Side-chain swaps in a nanobody against ribosomal protein bL21

The target is bacterial large ribosomal subunit protein bL21: MYAILETGGLQFKVTKGEVLKIPKLGTEPKEEVVFEKILLAAEKDKILIGKPYIKGAKVTAEVLANGKSPKVIVFKFKRRVKYRRKRGHRQDYTEIKINEIKLPKA

The starting binder is a nanobody, numbered sequentially along its chain: QVQLQESGGGLVQAGGSLRLSCAASGRTDSLLSMGWFRQAPGKEREFVAAINLFRGSTYDADSVKGRFAISRDNAKNTVYLQMNSLKPEDTAVYYCAAARVSRKPLPERRVNYWGQGTQVTVSS

All structures and binding effects described here are computed predictions, not experimental findings.

Round 1. Were the binder to carry isoleucine in place of Val101, in CDR3, how would it fare relative to the starting sequence?

Prediction: Likely better. Both side chains rest against the target's Glu31, on a strand. Isoleucine keeps valine's branched shape and adds a carbon, which may cover the nonpolar stem of that glutamate more fully. This variant becomes the parent sequence, the best design so far and the base for further swaps.

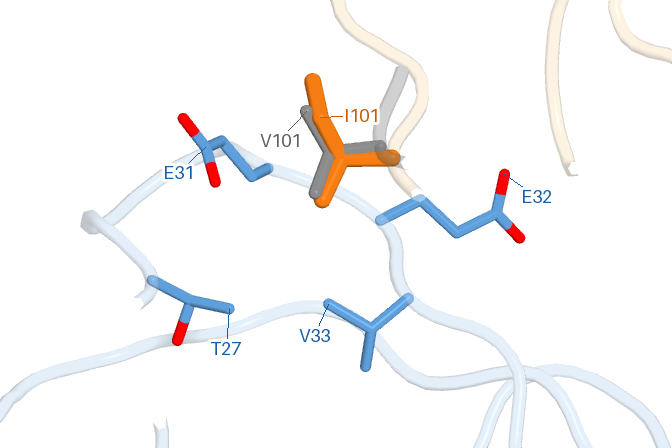
Isoleucine in place of Val101 near target Thr27, Glu31, Glu32 and Val33, with the old side chain gray, the new one orange and target residues blue. Throughout, dashed lines are the polar contacts of just the one model drawn; the description keeps to bonds found in a majority of the models.

Round 2. Would phenylalanine in place of both Ser30 in CDR1 and Ser102 in CDR3 improve on the parent sequence?

Prediction: No, a setback. Position 30 only grazes the target's Val34 and Glu36 with either side chain, and position 102 keeps its backbone-to-backbone hydrogen bond with target Glu32. These contacts do not explain the decline, and this round alone cannot assign it to either swap. The parent stays.

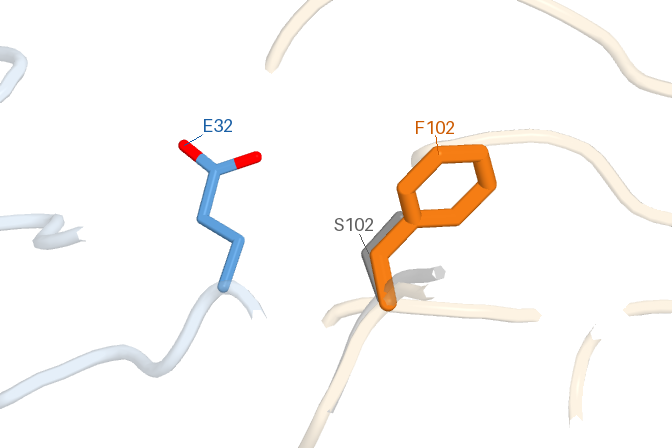
Phenylalanine in place of Ser102, shown with target Glu32.

Round 3. True or false: tyrosine in place of Ile101 would boost the binder's predicted affinity.

Prediction: False; modelled affinity falls sharply. Isoleucine lies against target Glu31, but the tyrosine variant cannot be placed reliably on the target. Since valine and isoleucine both fit, the site probably has room for a compact branched side chain but not a long aromatic one. Ile101 remains.

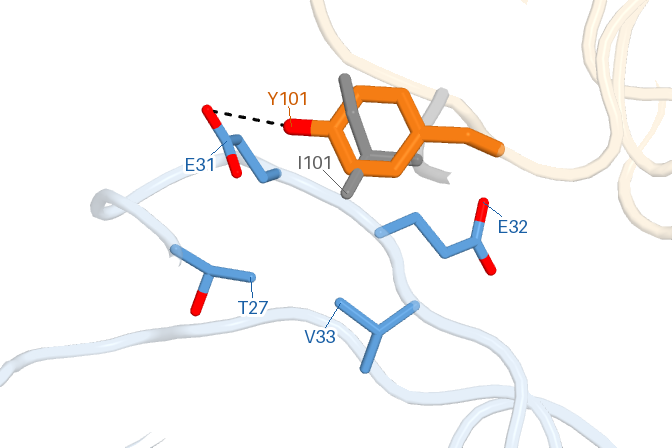
Tyrosine in place of Ile101, shown with target Thr27, Glu31, Glu32 and Val33.

Round 4. Would you expect glutamate in place of Arg55, in CDR2, to help the binder engage the target?

Prediction: No, it should hinder engagement severely. Arg55 forms a salt bridge with target Glu32, and without it no dependable complex emerges. Reversing the charge removes that attraction and would put an acid beside an acid, a likely source of repulsion. The swap is dropped.

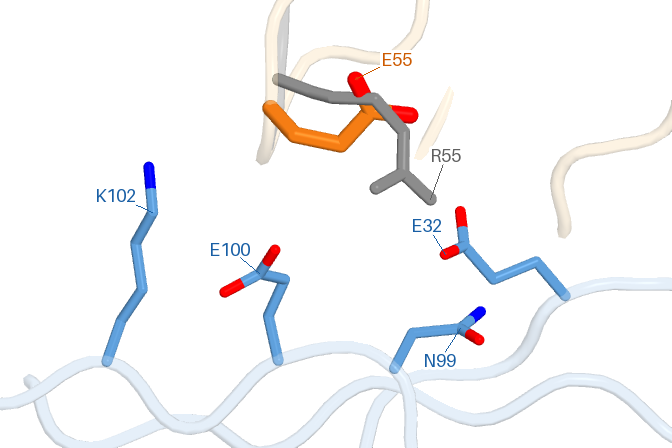
Glutamate in place of Arg55, shown with target Glu32, Asn99, Glu100 and Lys102.

Round 5. With glycine in place of Arg103, in CDR3, how would the binder fare relative to the parent?

Prediction: Likely far worse. Arg103 lies against target Glu31, whereas the glycine variant has no convincing binding arrangement. Glycine offers neither a side chain to pack nor a positive charge to complement this acidic patch, and it may also loosen the loop. The parent keeps its arginine.

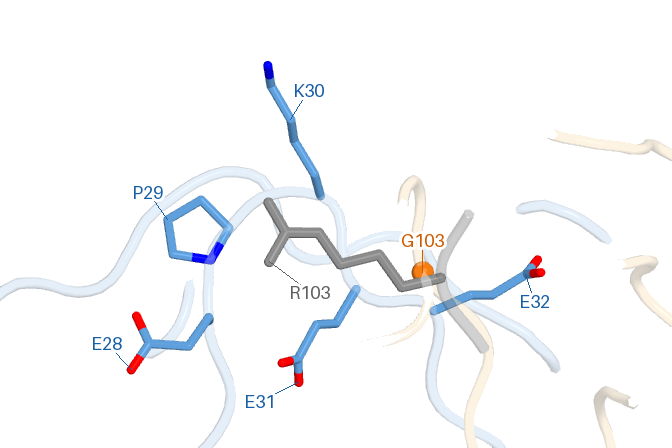
Glycine in place of Arg103, shown with target Glu28, Pro29, Lys30, Glu31 and Glu32.

Round 6. Would exchanging the parent for a variant with proline in place of Leu32, in CDR1, improve the binder?

Prediction: No, it is a lateral change. Leucine spans the target's Glu32, Val33 and Val34, while proline reaches only Val34. Elsewhere, binder Ser30 settles against target Glu36 and gains a backbone hydrogen bond to it, and binder Phe54 leaves target Glu100 and Lys102 for Val34. The gains and losses appear to cancel, and Leu32 is retained.

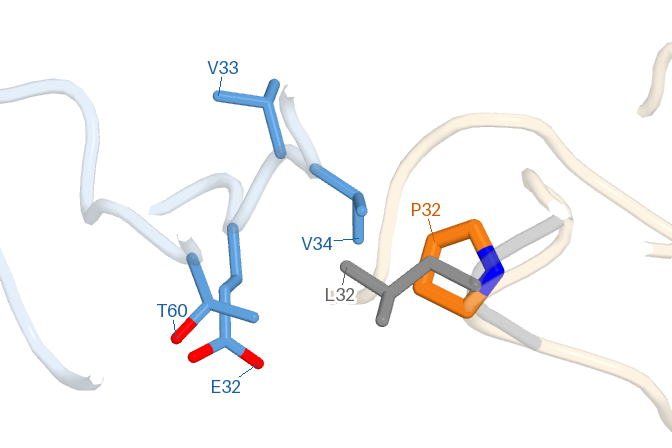
Proline in place of Leu32, shown with target Glu32, Val33, Val34 and Thr60.

Round 7. True or false: isoleucine in place of Phe54 in CDR2, together with serine in place of Arg103, would raise predicted affinity.

Prediction: False; computed affinity goes down. Phe54 covers the target's Thr60, Glu100 and Lys102, but isoleucine meets only Thr60. Ser103 merely brushes target Glu31, where arginine made firm contact, and binder Arg109 loses its salt bridge with target Glu28. Either swap could contribute to this sparser interface, and neither is kept.

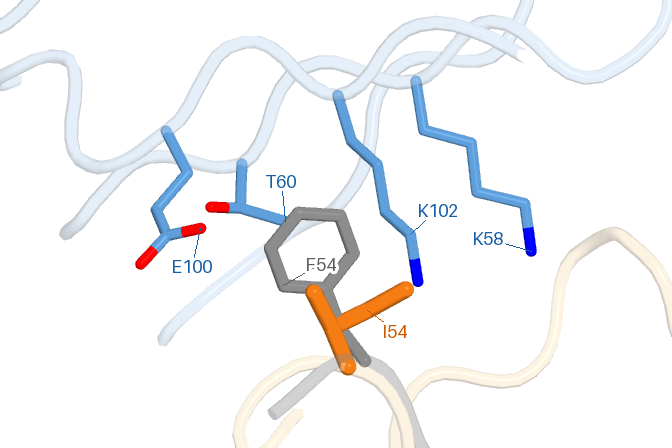
Isoleucine in place of Phe54, shown with target Lys58, Thr60, Glu100 and Lys102.

Round 8. Would you expect arginine in place of Ser102 and asparagine in place of Arg110, both in CDR3, to help engagement?

Prediction: No, the pair should hinder it greatly. In the parent, Ser102 shares a backbone hydrogen bond with target Glu32. Arg110 packs against target Glu31, forms a salt bridge with it and hydrogen-bonds to the backbone of target Gly26. The variant yields no trustworthy complex. Short, neutral asparagine is unlikely to do all of Arg110's work, though the new arginine may also be responsible. The parent is unchanged.

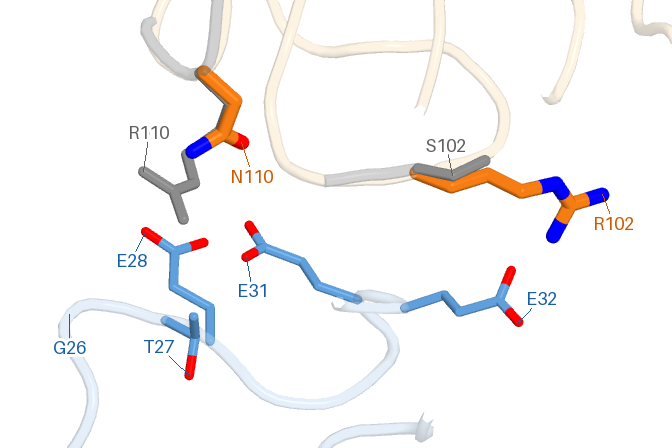
Arginine in place of Ser102 and asparagine in place of Arg110, overlaid on the parent's pose with target Gly26, Thr27, Glu28, Glu31 and Glu32.

Round 9. Were serine in place of Arg103 the only swap, how would the binder compare with the parent?

Prediction: Likely far worse. The parent's contact with target Glu31 gives way to an uncertain placement of the whole binder. Serine and glycine both do badly here, suggesting a need for arginine's length, its charge or both. The contacts do not explain why serine cost less alongside Ile54 in round 7. Arg103 stays.

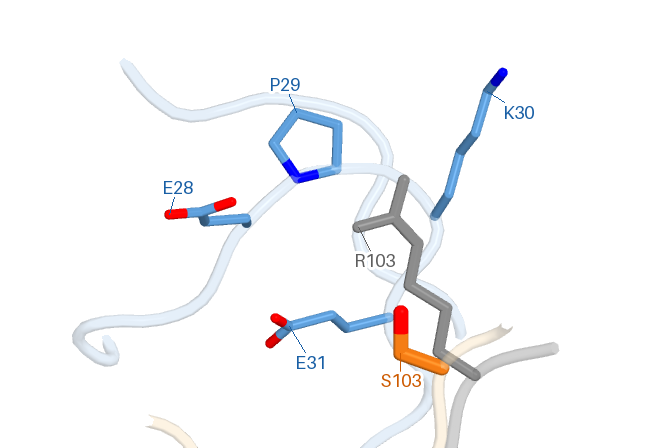
Serine in place of Arg103, shown with target Glu28, Pro29, Lys30 and Glu31.

Round 10. Would phenylalanine in place of Ser30, on its own, improve on the parent?

Prediction: No, a step back. Serine only skims target Val34 and Glu36, while the ring now presses against Glu36, in a loop. More contact is not necessarily better, perhaps because a nonpolar ring is a poor neighbour for a carboxylate. This swap could account for the decline in round 2, and it is set aside.

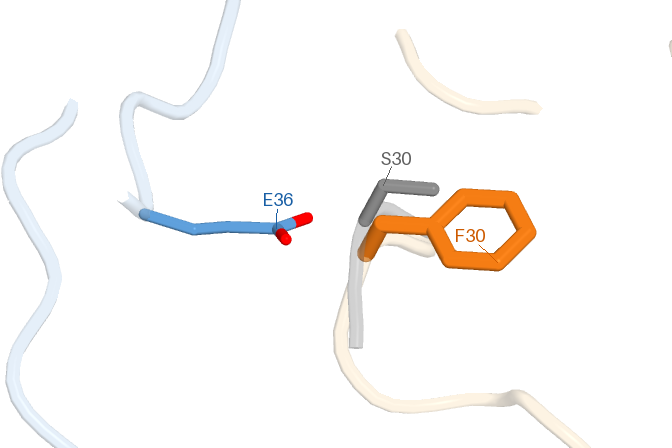
Phenylalanine in place of Ser30, shown with target Glu36.

Round 11. True or false: arginine in place of Ser30, together with valine in place of Phe54, would boost predicted affinity.

Prediction: True, modelled affinity rises substantially. Arg30 lies against target Glu36, which serine hardly reached. No salt bridge appears, but a positive side chain plausibly suits that acid better than phenylalanine did. Val54 keeps contact with target Thr60 and Lys102 while giving up Glu100, so an aromatic ring seems unnecessary there. Neither swap is tested alone, so the credit belongs to the pair. Both enter the parent sequence.

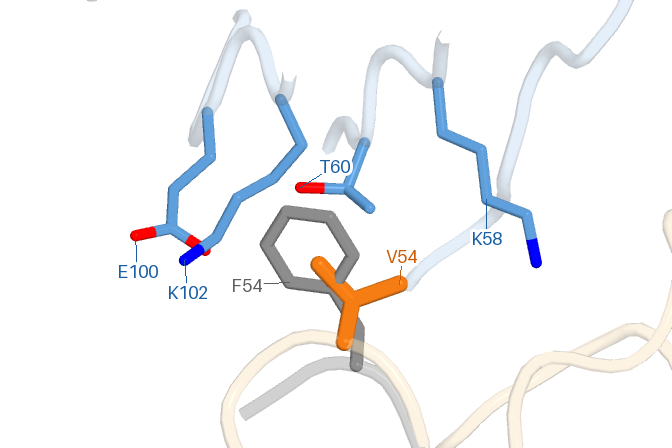
Valine in place of Phe54, shown with target Lys58, Thr60, Glu100 and Lys102.

Round 12. Would you expect phenylalanine in place of Leu32 to help the binder engage the target?

Prediction: No, it should hinder engagement markedly. The ring keeps leucine's contacts with target Glu32, Val33 and Val34 and extends to Thr60, but binder Arg30 comes away from target Glu36. The extra bulk may shift CDR1 out of its preferred position. Leucine stays.

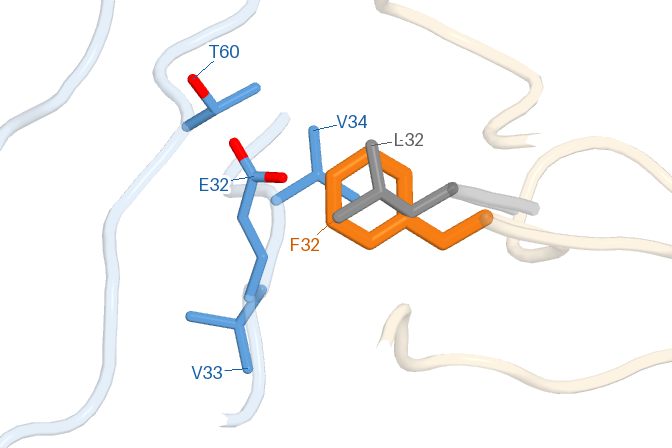
Phenylalanine in place of Leu32, shown with target Glu32, Val33, Val34 and Thr60.

Round 13. How would a binder with tyrosine in place of Leu32 fare against the parent?

Prediction: Likely much worse. Tyrosine touches the same target residues as leucine and adds a hydrogen bond to the backbone of Val33. However, binder Arg30 again leaves target Glu36, and binder Arg103 comes close to the like-charged target Lys30. Binder Asp29 loses its backbone hydrogen bond to target Lys58, though it also escapes the like charge of Glu36. With proline tolerated earlier and both aromatics costly, size looks like the limit at this position. The swap is discarded.

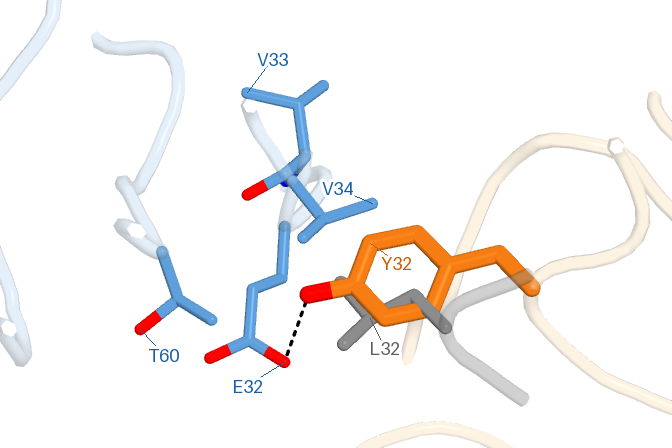
Tyrosine in place of Leu32, shown with target Glu32, Val33, Val34 and Thr60.

Round 14. Would phenylalanine in place of Ser102, as a single swap, improve on the current parent?

Prediction: Yes, an improvement. The backbone hydrogen bond to target Glu32 persists and no new contact appears, so the contacts leave the gain unexplained. In round 2 this swap came with Phe30, which may have masked a benefit, although the parent has also changed since then. Phe102 joins the parent sequence.

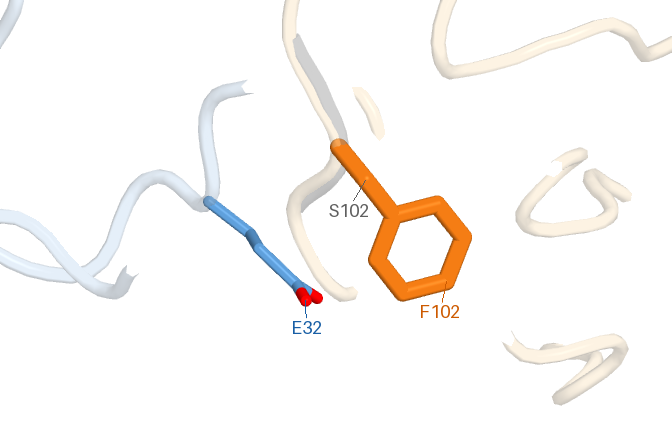
Phenylalanine in place of Ser102, shown with target Glu32.

Round 15. True or false: valine in place of Arg100 and glutamine in place of Arg110, both in CDR3, would increase predicted affinity.

Prediction: False; computed affinity drops steeply. Binder Arg100 only lightly touches target Glu32, Val33 and Val34, while Arg110 holds Glu31 and the backbone of Gly26. With both replaced, no reliable complex is found. Losing positive charge opposite an acidic surface is a plausible cause. As in round 8, suspicion falls on the loss of Arg110, but neither round isolates it. Both arginines remain.

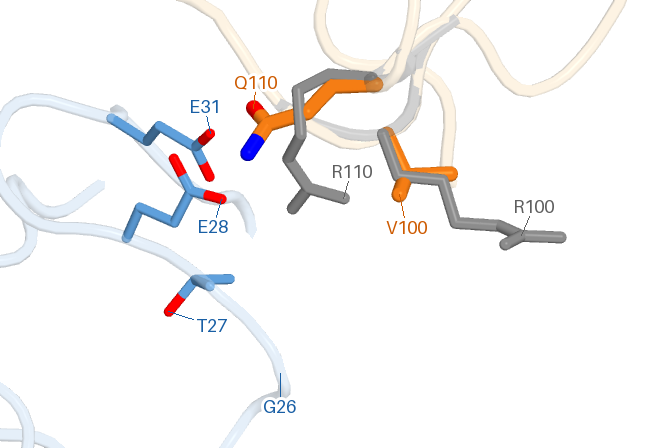
Glutamine in place of Arg110 and valine in place of Arg100, overlaid on the parent's pose with target Gly26, Thr27, Glu28 and Glu31.

Round 16. Would you expect leucine in place of Arg55 to help engagement?

Prediction: No, it should be a serious hindrance. Arg55 pairs with target Glu32 and rests against target Asn99, and the leucine variant has no well-defined position on the target. Because a neutral side chain does badly just as glutamate did, repulsion alone cannot be the explanation, and the salt bridge itself probably matters. The parent stands.

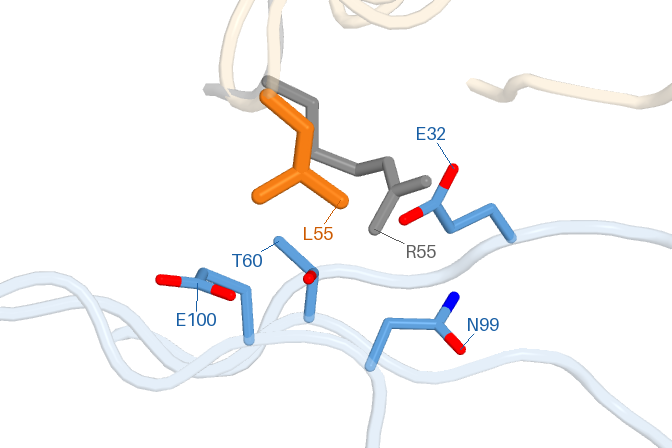
Leucine in place of Arg55, shown with target Glu32, Thr60, Asn99 and Glu100.

The best design overall carries Arg30, Val54, Ile101 and Phe102. It is predicted to bind far better than the starting nanobody, with a confidently modelled interface, and its sequence is: QVQLQESGGGLVQAGGSLRLSCAASGRTDRLLSMGWFRQAPGKEREFVAAINLVRGSTYDADSVKGRFAISRDNAKNTVYLQMNSLKPEDTAVYYCAAARIFRKPLPERRVNYWGQGTQVTVSS

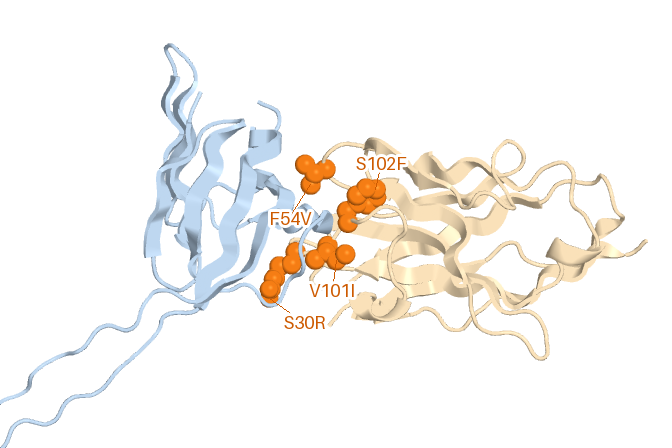
The whole final complex, with the target pale blue, the binder pale orange and the side chains that differ from the start as orange spheres.

What does this target want from a binder? The predictions favor long, positive side chains facing its acidic residues. Binder Arg55 pairs with target Glu32 and Arg103 lies against Glu31, and every replacement tried for either is costly. Arg109 with target Glu28, and Arg110 with Glu31 and Gly26, fit the same pattern, though neither is tested alone. Hydrogen bonds from binder Asn52 and the backbone of position 102 to target Glu32, and from the backbone of Asp29 to target Lys58, complete the polar framework.

For packing, the predictions favor moderate aliphatic side chains: isoleucine at binder position 101 against target Glu31, and leucine at 32 across Glu32, Val33 and Val34. They also favor Arg30 by target Glu36 together with Val54 on target Thr60 and Lys102, and phenylalanine at binder position 102. They argue against removing the interface arginines and against the aromatic rings tried at binder positions 30, 32 and 101, even where a ring adds contact.